The binder covers a largely helical surface of a DUF488 domain-containing protein from Pseudomonadota. Two neighbouring helices and their adjoining loops form one part of this surface, and the target's C-terminal stretch forms the other.

The target sequence: MTVFTIGYEGLDIDAFMSLLAEHGIETVVDIRELPLSRKPGFSKKALASVLNLSGLEYVHMVALGCPKLVRDRYQEDGNWKRYTDGFLKHLKTQKAAIDELSELAASSNCALLCYEADFNFCHRSMVANAVRDACGADVEHISATDAKTASPASLRLAFA

The starting design, an 87-residue minibinder: SEIPREIAELVEALLEALEEIERMQRRPASSRAQERLRDRIKRIRRRIKRLLKSGDLSPDSRRSLRILRYYANMAQYRIERIIAASQ

The two are predicted to dock like this:
């Protein structure tokens, strides 16, 4: 099984939904501690609504979000190693949430949601690695550059 | 074999659905027409999901069904947006 990750930086809601569709995602697991956004469609309520209208599930796992103290310290010092150490320490106390996510990923194609485009600088990578360590899942990071349009012409070409 | 025939049928059904979506994006359609198209797309998506869960898929059939899943999921998203915009 595979657990996916996706960041919405640089995406509007239409491009985001296209990437989810391309990878066959069935459940979006929101791992933002504070699921608010000035980008239309990405605050918790709006995102859940769009996903549900399209037949996808939305789950918010706040326990897997990066704690405010860790985020605030990073905004002040820019120290990624310190951020990583802080978040991994938090994650060690979240075994129940990792187990819940692992069970969900076993029954559904899940994508972990955060903001950052680059998974290397987002806590979602550490959460995905924890799921891999817990249950042997493969990890796939969805790239914003993979977005494409699903048209009749492109479908004809795919089956030519 | 039954699977390749079902794939061909799904391709044609999905092409028709996507073409109808593009027409609706250019010109308004009745609520009834929109709902019928949404129901057709939901049925296509369910067929693809069931076939993907079957245990006897060749690699080529699995790849084809994954492509169809992508297009069907996008069709579902697009028709829901059309319906929402009409309300």
């Amino acid at each position: 099984m595979t657990v996916f990750t996706i960041g919405y930086e640089g995406l509007d809601i239409d491009a985001f939904m296209s990437l989810l569709a391309e990878h066959g995602i069935e459940t979006v697991v929101d791992i933002r501690e504070l699921p608010l956004s000035r980008k239309p469609g990405f605050s918790k309520k709006a995102l859940a609504s769009v996903l549900n209208l399209s037949g996808l599930e939305y789950v918010h796992m706040v326990a897997l979000g990066c704690p405010k103290l860790v985020r605030d310290r990073y905004q002040e010092d820019g120290n990624w190693k310190r951020y990583t150490d802080g978040f991994l320490k938090h994650l060690k106390t979240q075994k129940a949430a990792i187990d819940e996510l692992s069970e969900l990923a076993a029954s559904s194609n899940c994508a972990l949601l955060c903001y950052e485009a680059d998974f290397n600088f987002c806590h979602r990578s550490m959460v995905a690695n924890a799921v891999r360590d817990a249950c042997g899942a493969d990890v796939e990071h969805i790239s914003a550059t993979d977005a494409k349009t699903a048209s009749p012409a492109s479908l004809r070409l795919a089956f030519a | 074999s039954e699977i390749p025939r079902e794939i061909a049928e799904l391709v044609e059904a999905l092409l028709e659905a996507l073409e109808e979506i593009e027409r609706m994006q250019r010109r308004p359609a009745s609520s009834r027409a929109q709902e019928r198209l949404r129901d057709r797309i939901k049925r296509i998506r369910r067929r693809i999901k069931r076939l993907l869960k079957s245990g006897d898929l060749s690699p080529d059939s699995r790849r084809s069904l994954r492509i169809l899943r992508y297009y069907a999921n996008m069709a579902q998203y697009r028709i829901e947006r059309i319906i929402a915009a009409s309300q």

Binder helix 1 lies against target P152, L155, R156 and F159. Helix 3 runs from target F159 past A150 and A21 to D14, V50 and L53, while helix 2 sits at the edge of the site. All structures and binding effects described here are computed, not measured. Each round edits the parent sequence, meaning the best design so far.

## Round 1: R45T and S64M

R45, in helix 2, only grazes target S54 and G55, while S64, in helix 3, rests against target F159. Predicted binding strength for the double variant seems level with the parent's, and neither edit is kept. T45 makes no lasting contact, and M64 still meets F159. The longer, greasier side chain finds no additional partner, which may explain the lack of gain.

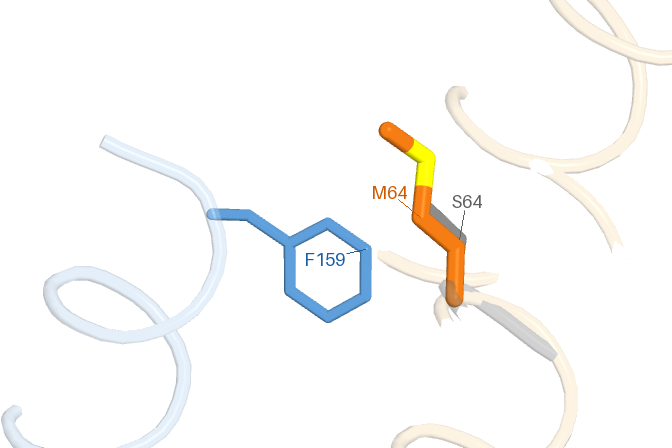
S64M beside target F159, with the old side chain gray, the new one orange and target residues blue. Here and below, any dashes link polar atoms that lie close in one sampled model; the text counts only contacts that most of the models share.

## Round 2: E80A

E80, in helix 3, lies against target L53. Adding E80A to the binder should make binding far tighter, and the variant becomes the parent sequence. A80 keeps the contact with L53. A carboxylate is costly to strip of water beside a leucine, so a small nonpolar group probably suits this spot better. Alanine also favors the helix.

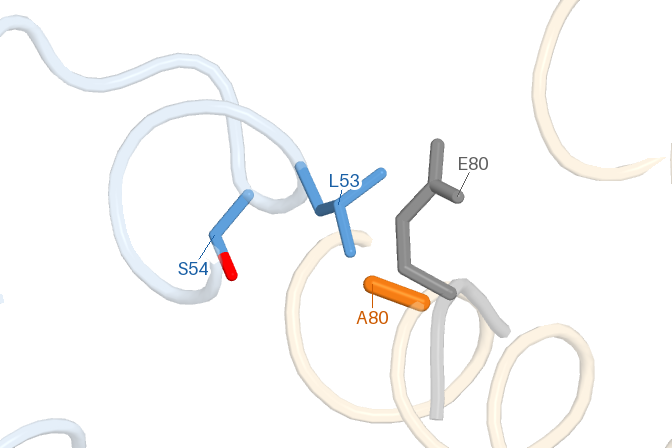
E80A with target L53 and S54.

## Round 3: R69D and A80K

Both positions lie in helix 3, where R69 touches target G24 and A80 touches target L53. The binder bearing these edits is predicted to engage the target far less tightly than the parent does, so both are dropped. Neither new residue holds a steady contact. The binder shifts, and its K49 trades a salt bridge with target E26 for one with D14. Lysine may bring back the problem of charge beside L53, and aspartate may be unwelcome near the acidic E26, but their effects cannot be separated.

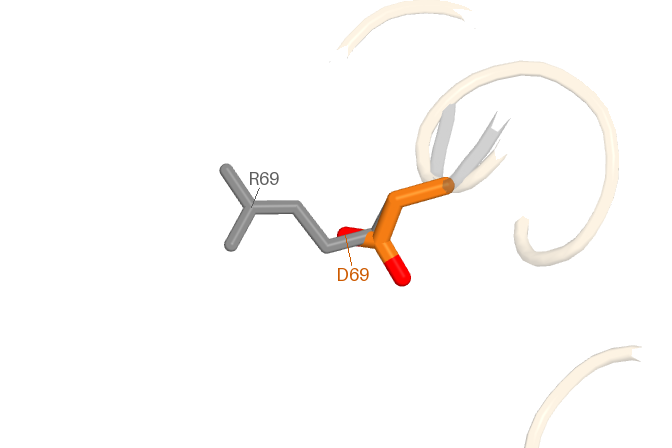
R69D, with no target residue close enough to be drawn.

## Round 4: L68R

L68, in helix 3, is one of several binder residues around target F159. In the model, L68R leaves the binder's hold on the target much looser, and the parent stays. No reliable bound arrangement emerges. The likely cause is a long, charged side chain pushed into a nonpolar cluster.

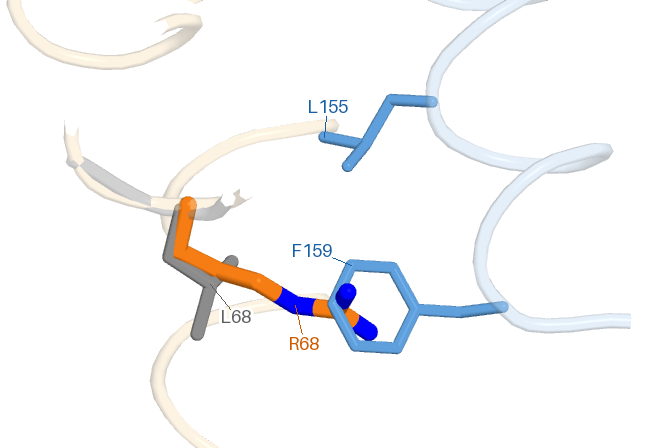
L68R laid onto the parent's pose, with target L155 and F159.

## Round 5: L15W and E22W

In helix 1, L15 contacts target P152, L155 and R156, and the binder's E22 contacts P152. The computed verdict on these two tryptophans is neutral for binding, and they are not carried forward. W15 retains P152 and R156 but loses L155, while W22 spreads over target T149, S151 and P152. Binder E12 gains a salt bridge to R156, but binder Y71 and R78 each lose a hydrogen bond to the target backbone. Gains and losses plausibly cancel.

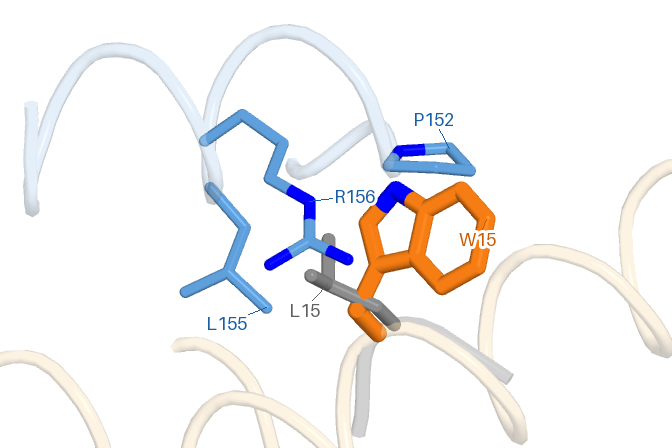
L15W with target P152, L155 and R156.

## Round 6: Y77R

Y77, in helix 3, hydrogen-bonds to target D14 and leans on target M17 and V50. Predicted binding strength for the Y77R variant is far lower than for the parent, which is retained. The model cannot place the variant with confidence. Arginine could pair with D14, but it is probably a poor substitute for an aromatic ring against methionine and valine.

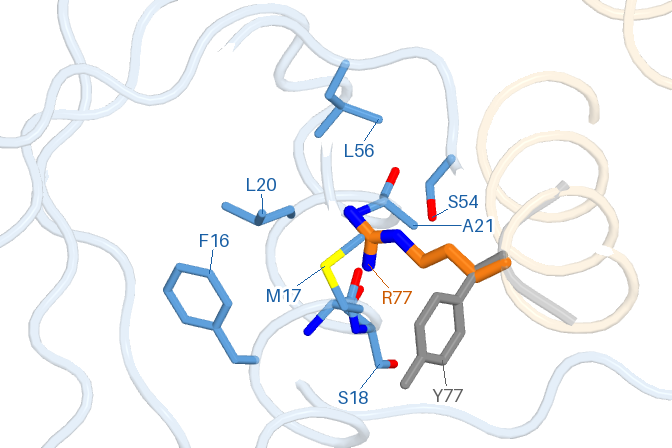
Y77R laid onto the parent's pose, with target residues including M17, A21 and S54.

## Round 7: R45Q and Y77R

R45 brushes target S54, G55 and L56, while Y77 spans target D14, M17 and V50. Adding this pair should make binding much weaker, and it is set aside. Q45 has no steady partner. In a shifted pose, R77 does form a salt bridge with D14, but the packing on M17 and V50 is gone. Together with round 6, this suggests that a charge pair cannot replace the ring's nonpolar contact.

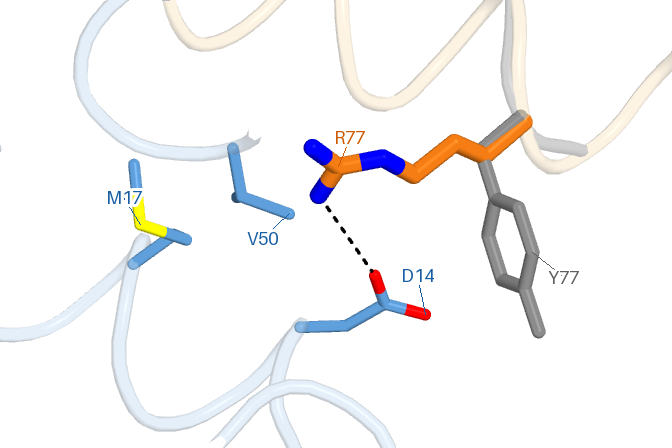
Y77R with target D14, M17 and V50.

## Round 8: L14F and E19K

In helix 1, L14 makes only glancing contact with target L155, while E19 rests on target P152 and forms a salt bridge with R156. The binder bearing both edits is expected to engage the target far less tightly, and the parent is unchanged. No dependable pose is found. Lysine would face a like charge in R156, and phenylalanine may crowd the binder's own core. Either could be responsible.

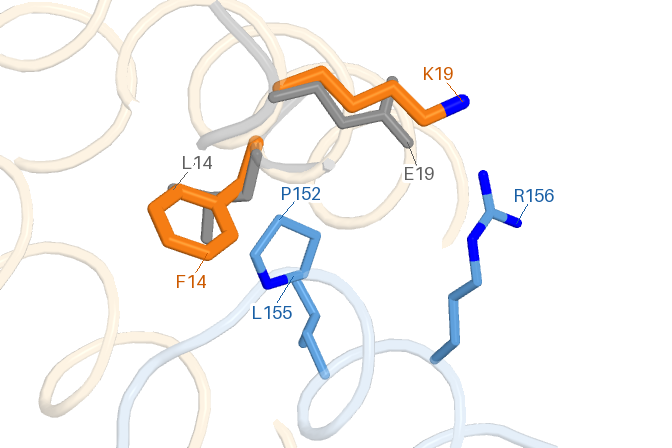
L14F and E19K laid onto the parent's pose, with target P152, L155 and R156.

## Round 9: E19P and R69K

E19 pairs with target R156 and touches P152, and R69 lies against target G24. These edits leave the modelled hold far looser, and neither survives. P19 still touches P152 but cannot make the salt bridge. K69 pairs with target E26, while binder K49 loses that same partner. Proline also lacks the amide hydrogen a helix needs, making it the likelier culprit, although it is not tested alone.

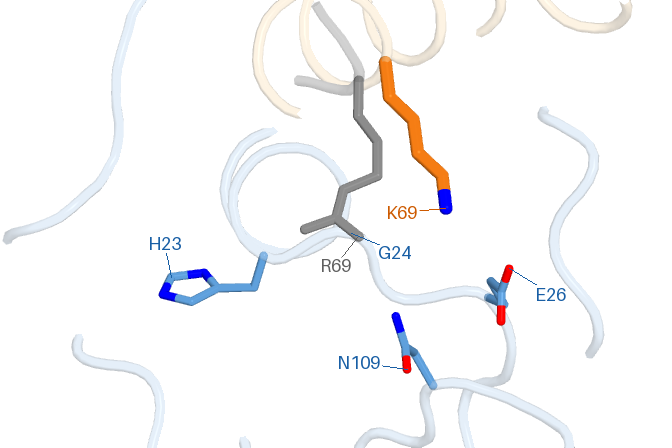
R69K with target H23, G24, E26 and N109.

## Round 10: Y71K and Q76Y

In helix 3, Y71 packs against target A150, S154 and L155 and hydrogen-bonds to the last two, while Q76 touches target S54. The computed verdict is strongly destabilizing for binding, so the parent stands. The variant has no trustworthy pose. Lysine probably cannot fill the space of the ring at 71, though added bulk at 76 may contribute.

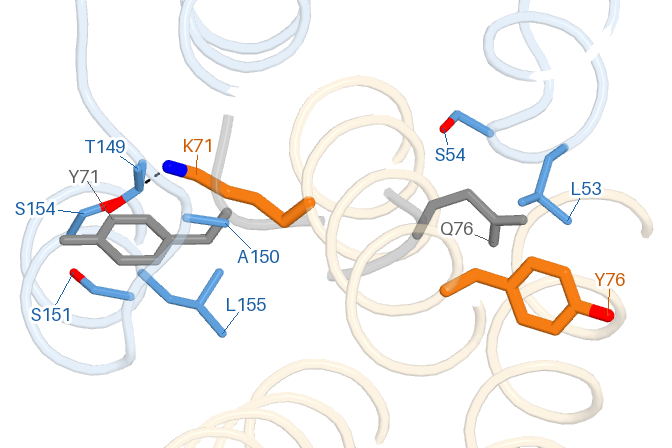
Y71K and Q76Y with target residues including S54, A150, S154 and L155.

## Round 11: Y70F and Q76M

Y70, in helix 3, lies on target A21, E22 and K148 and hydrogen-bonds to the K148 backbone. Q76 touches target S54. Predicted binding strength for this variant is far higher, and it becomes the parent sequence. F70 keeps the packing without the hydrogen bond, and M76 stays on S54. Helix 2 also engages, with R38 and R45 bonding to the backbone of target L53 and G55, respectively. Both edits remove polar groups that may be costly to bury, but neither can be credited alone.

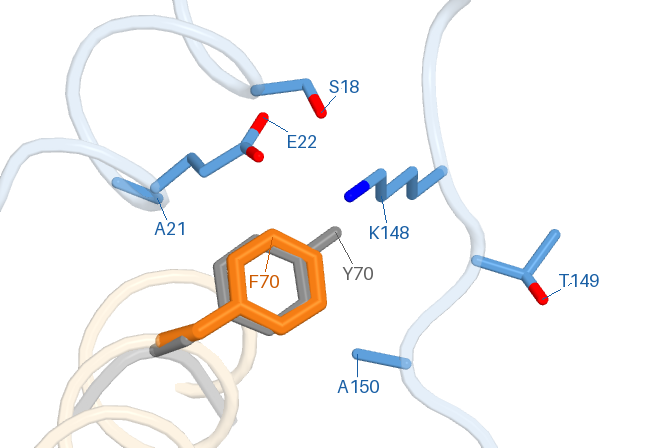
Y70F with target residues including A21, E22 and K148.

## Round 12: F70L and Y71R

F70 covers target A21, E22 and K148, and Y71 sits against target A150, S154 and L155. Replacing both should make binding far weaker, and the edits are discarded. The prediction settles on no convincing complex. Two adjacent rings vanish at once, and, as in round 10, a positive charge at 71 seems ill suited to the surface around A150 and L155.

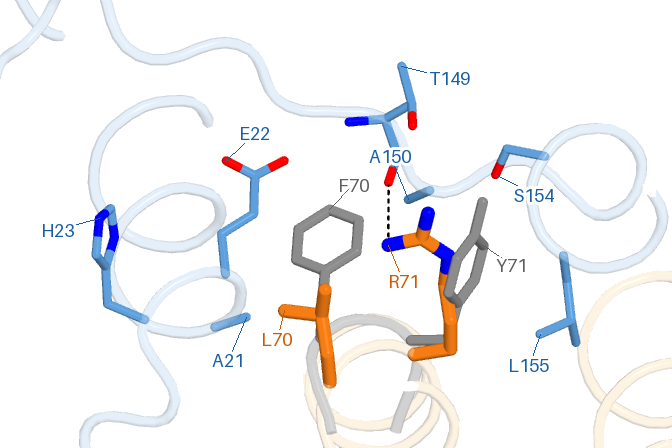
F70L and Y71R with target residues including A21, E22, A150 and L155.

## Round 13: K49I and Y71F

K49, in helix 2, forms a salt bridge with target E26, and Y71 hydrogen-bonds to target S154 and L155. The binder bearing these edits is predicted to engage the target about as tightly as the parent, which stays. I49 hardly reaches E26, and binder R45 loses its contacts with target S54 and G55. F71 gives up the hydrogen bonds but still packs against A150, S154 and L155, suggesting that the ring matters more than the hydroxyl.

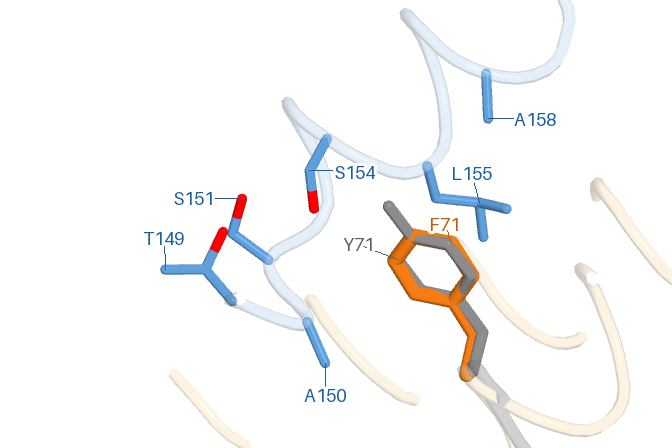
Y71F with target residues including A150, S154 and L155.

## Round 14: R45L

R45 hydrogen-bonds to the backbone of target S54 and G55. R45L leaves the modelled hold about as it was and is not adopted. L45 has no lasting contact, and binder Y71 loses its bond to the target L155 backbone. Hydrogen bonds at the rim compete with water, which may be why those of R45 add little.

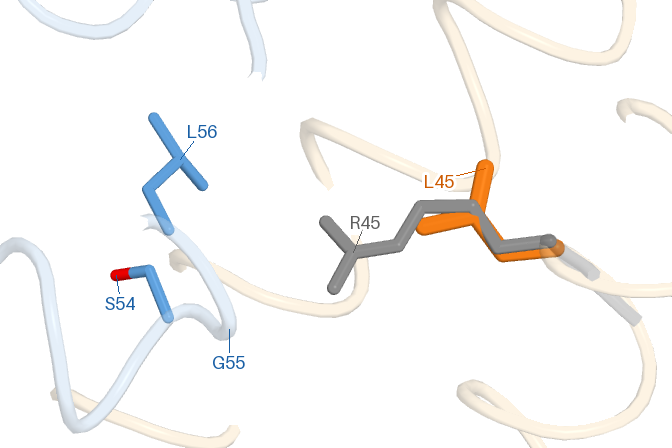
R45L with target S54, G55 and L56.

## Round 15: I67T and A84L

In helix 3, I67 packs against target F159, and A84 only just reaches target L53. The computed verdict is stabilizing for binding, and both edits enter the parent sequence. T67 maintains the F159 contact, while L84 now packs on both target V50 and L53. Fuller coverage of this nonpolar patch is the likelier source of the gain, though the edits are only tested together.

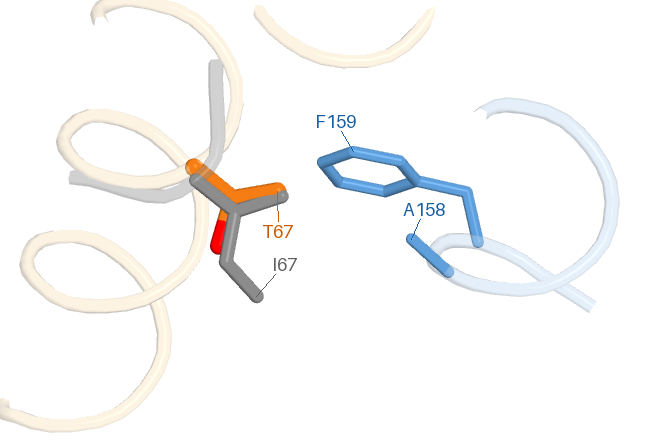
I67T with target A158 and F159.

## Round 16: K49I

K49 still pairs with target E26. Predicted binding strength for the K49I variant seems level with the parent's, and the edit is not kept. I49 makes only marginal contact with E26. In agreement with round 13, the salt bridge appears dispensable, perhaps because water solvates both charges about as well.

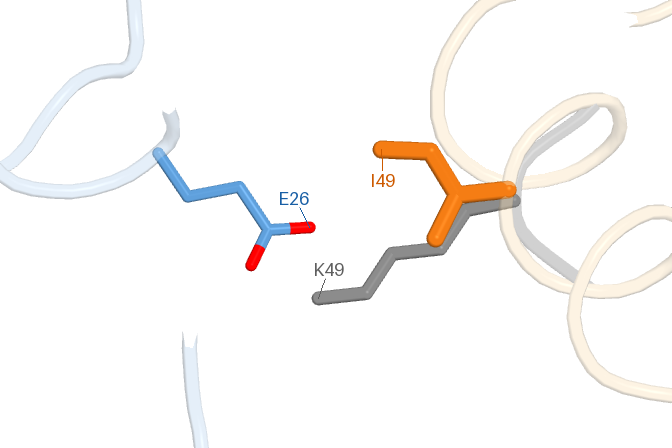
K49I with target E26.

## What the target wants

The best design overall comes from round 15. It carries I67T, Y70F, Q76M, E80A and A84L, and is predicted, with a confidently modelled interface, to bind far more tightly than the starting design.

Its sequence: SEIPREIAELVEALLEALEEIERMQRRPASSRAQERLRDRIKRIRRRIKRLLKSGDLSPDSRRSLRTLRFYANMAMYRIARIILASQ

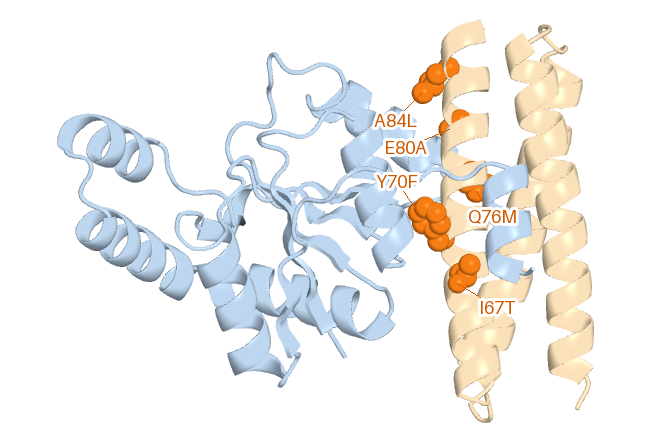
The whole final complex, with the target pale blue, the binder pale orange and side chains that differ from the start as orange spheres.

The predictions favor an interface carried mainly by nonpolar packing from helix 3. They favor rings at binder positions 70 and 71: phenylalanine over target A21, and tyrosine or phenylalanine against target A150 and L155. Tyrosine suits 77, where it both covers target M17 and V50 and bonds to D14, and leucine suits 68, beside target F159. Around target V50, L53 and S54, the best-supported choice is alanine at 80, with methionine at 76 and leucine at 84 each favored as part of a pair.

In helix 1, the predictions support keeping E19 opposite target R156, although it is never changed alone. Extra bulk at 15 and 22 brings no net gain, and the polar contacts of 45 and 49 appear optional. The changes to avoid are arginine at 68 or 77 and, on evidence partly from paired edits, positive charge at 71, either charge at 80, and lysine or proline at 19.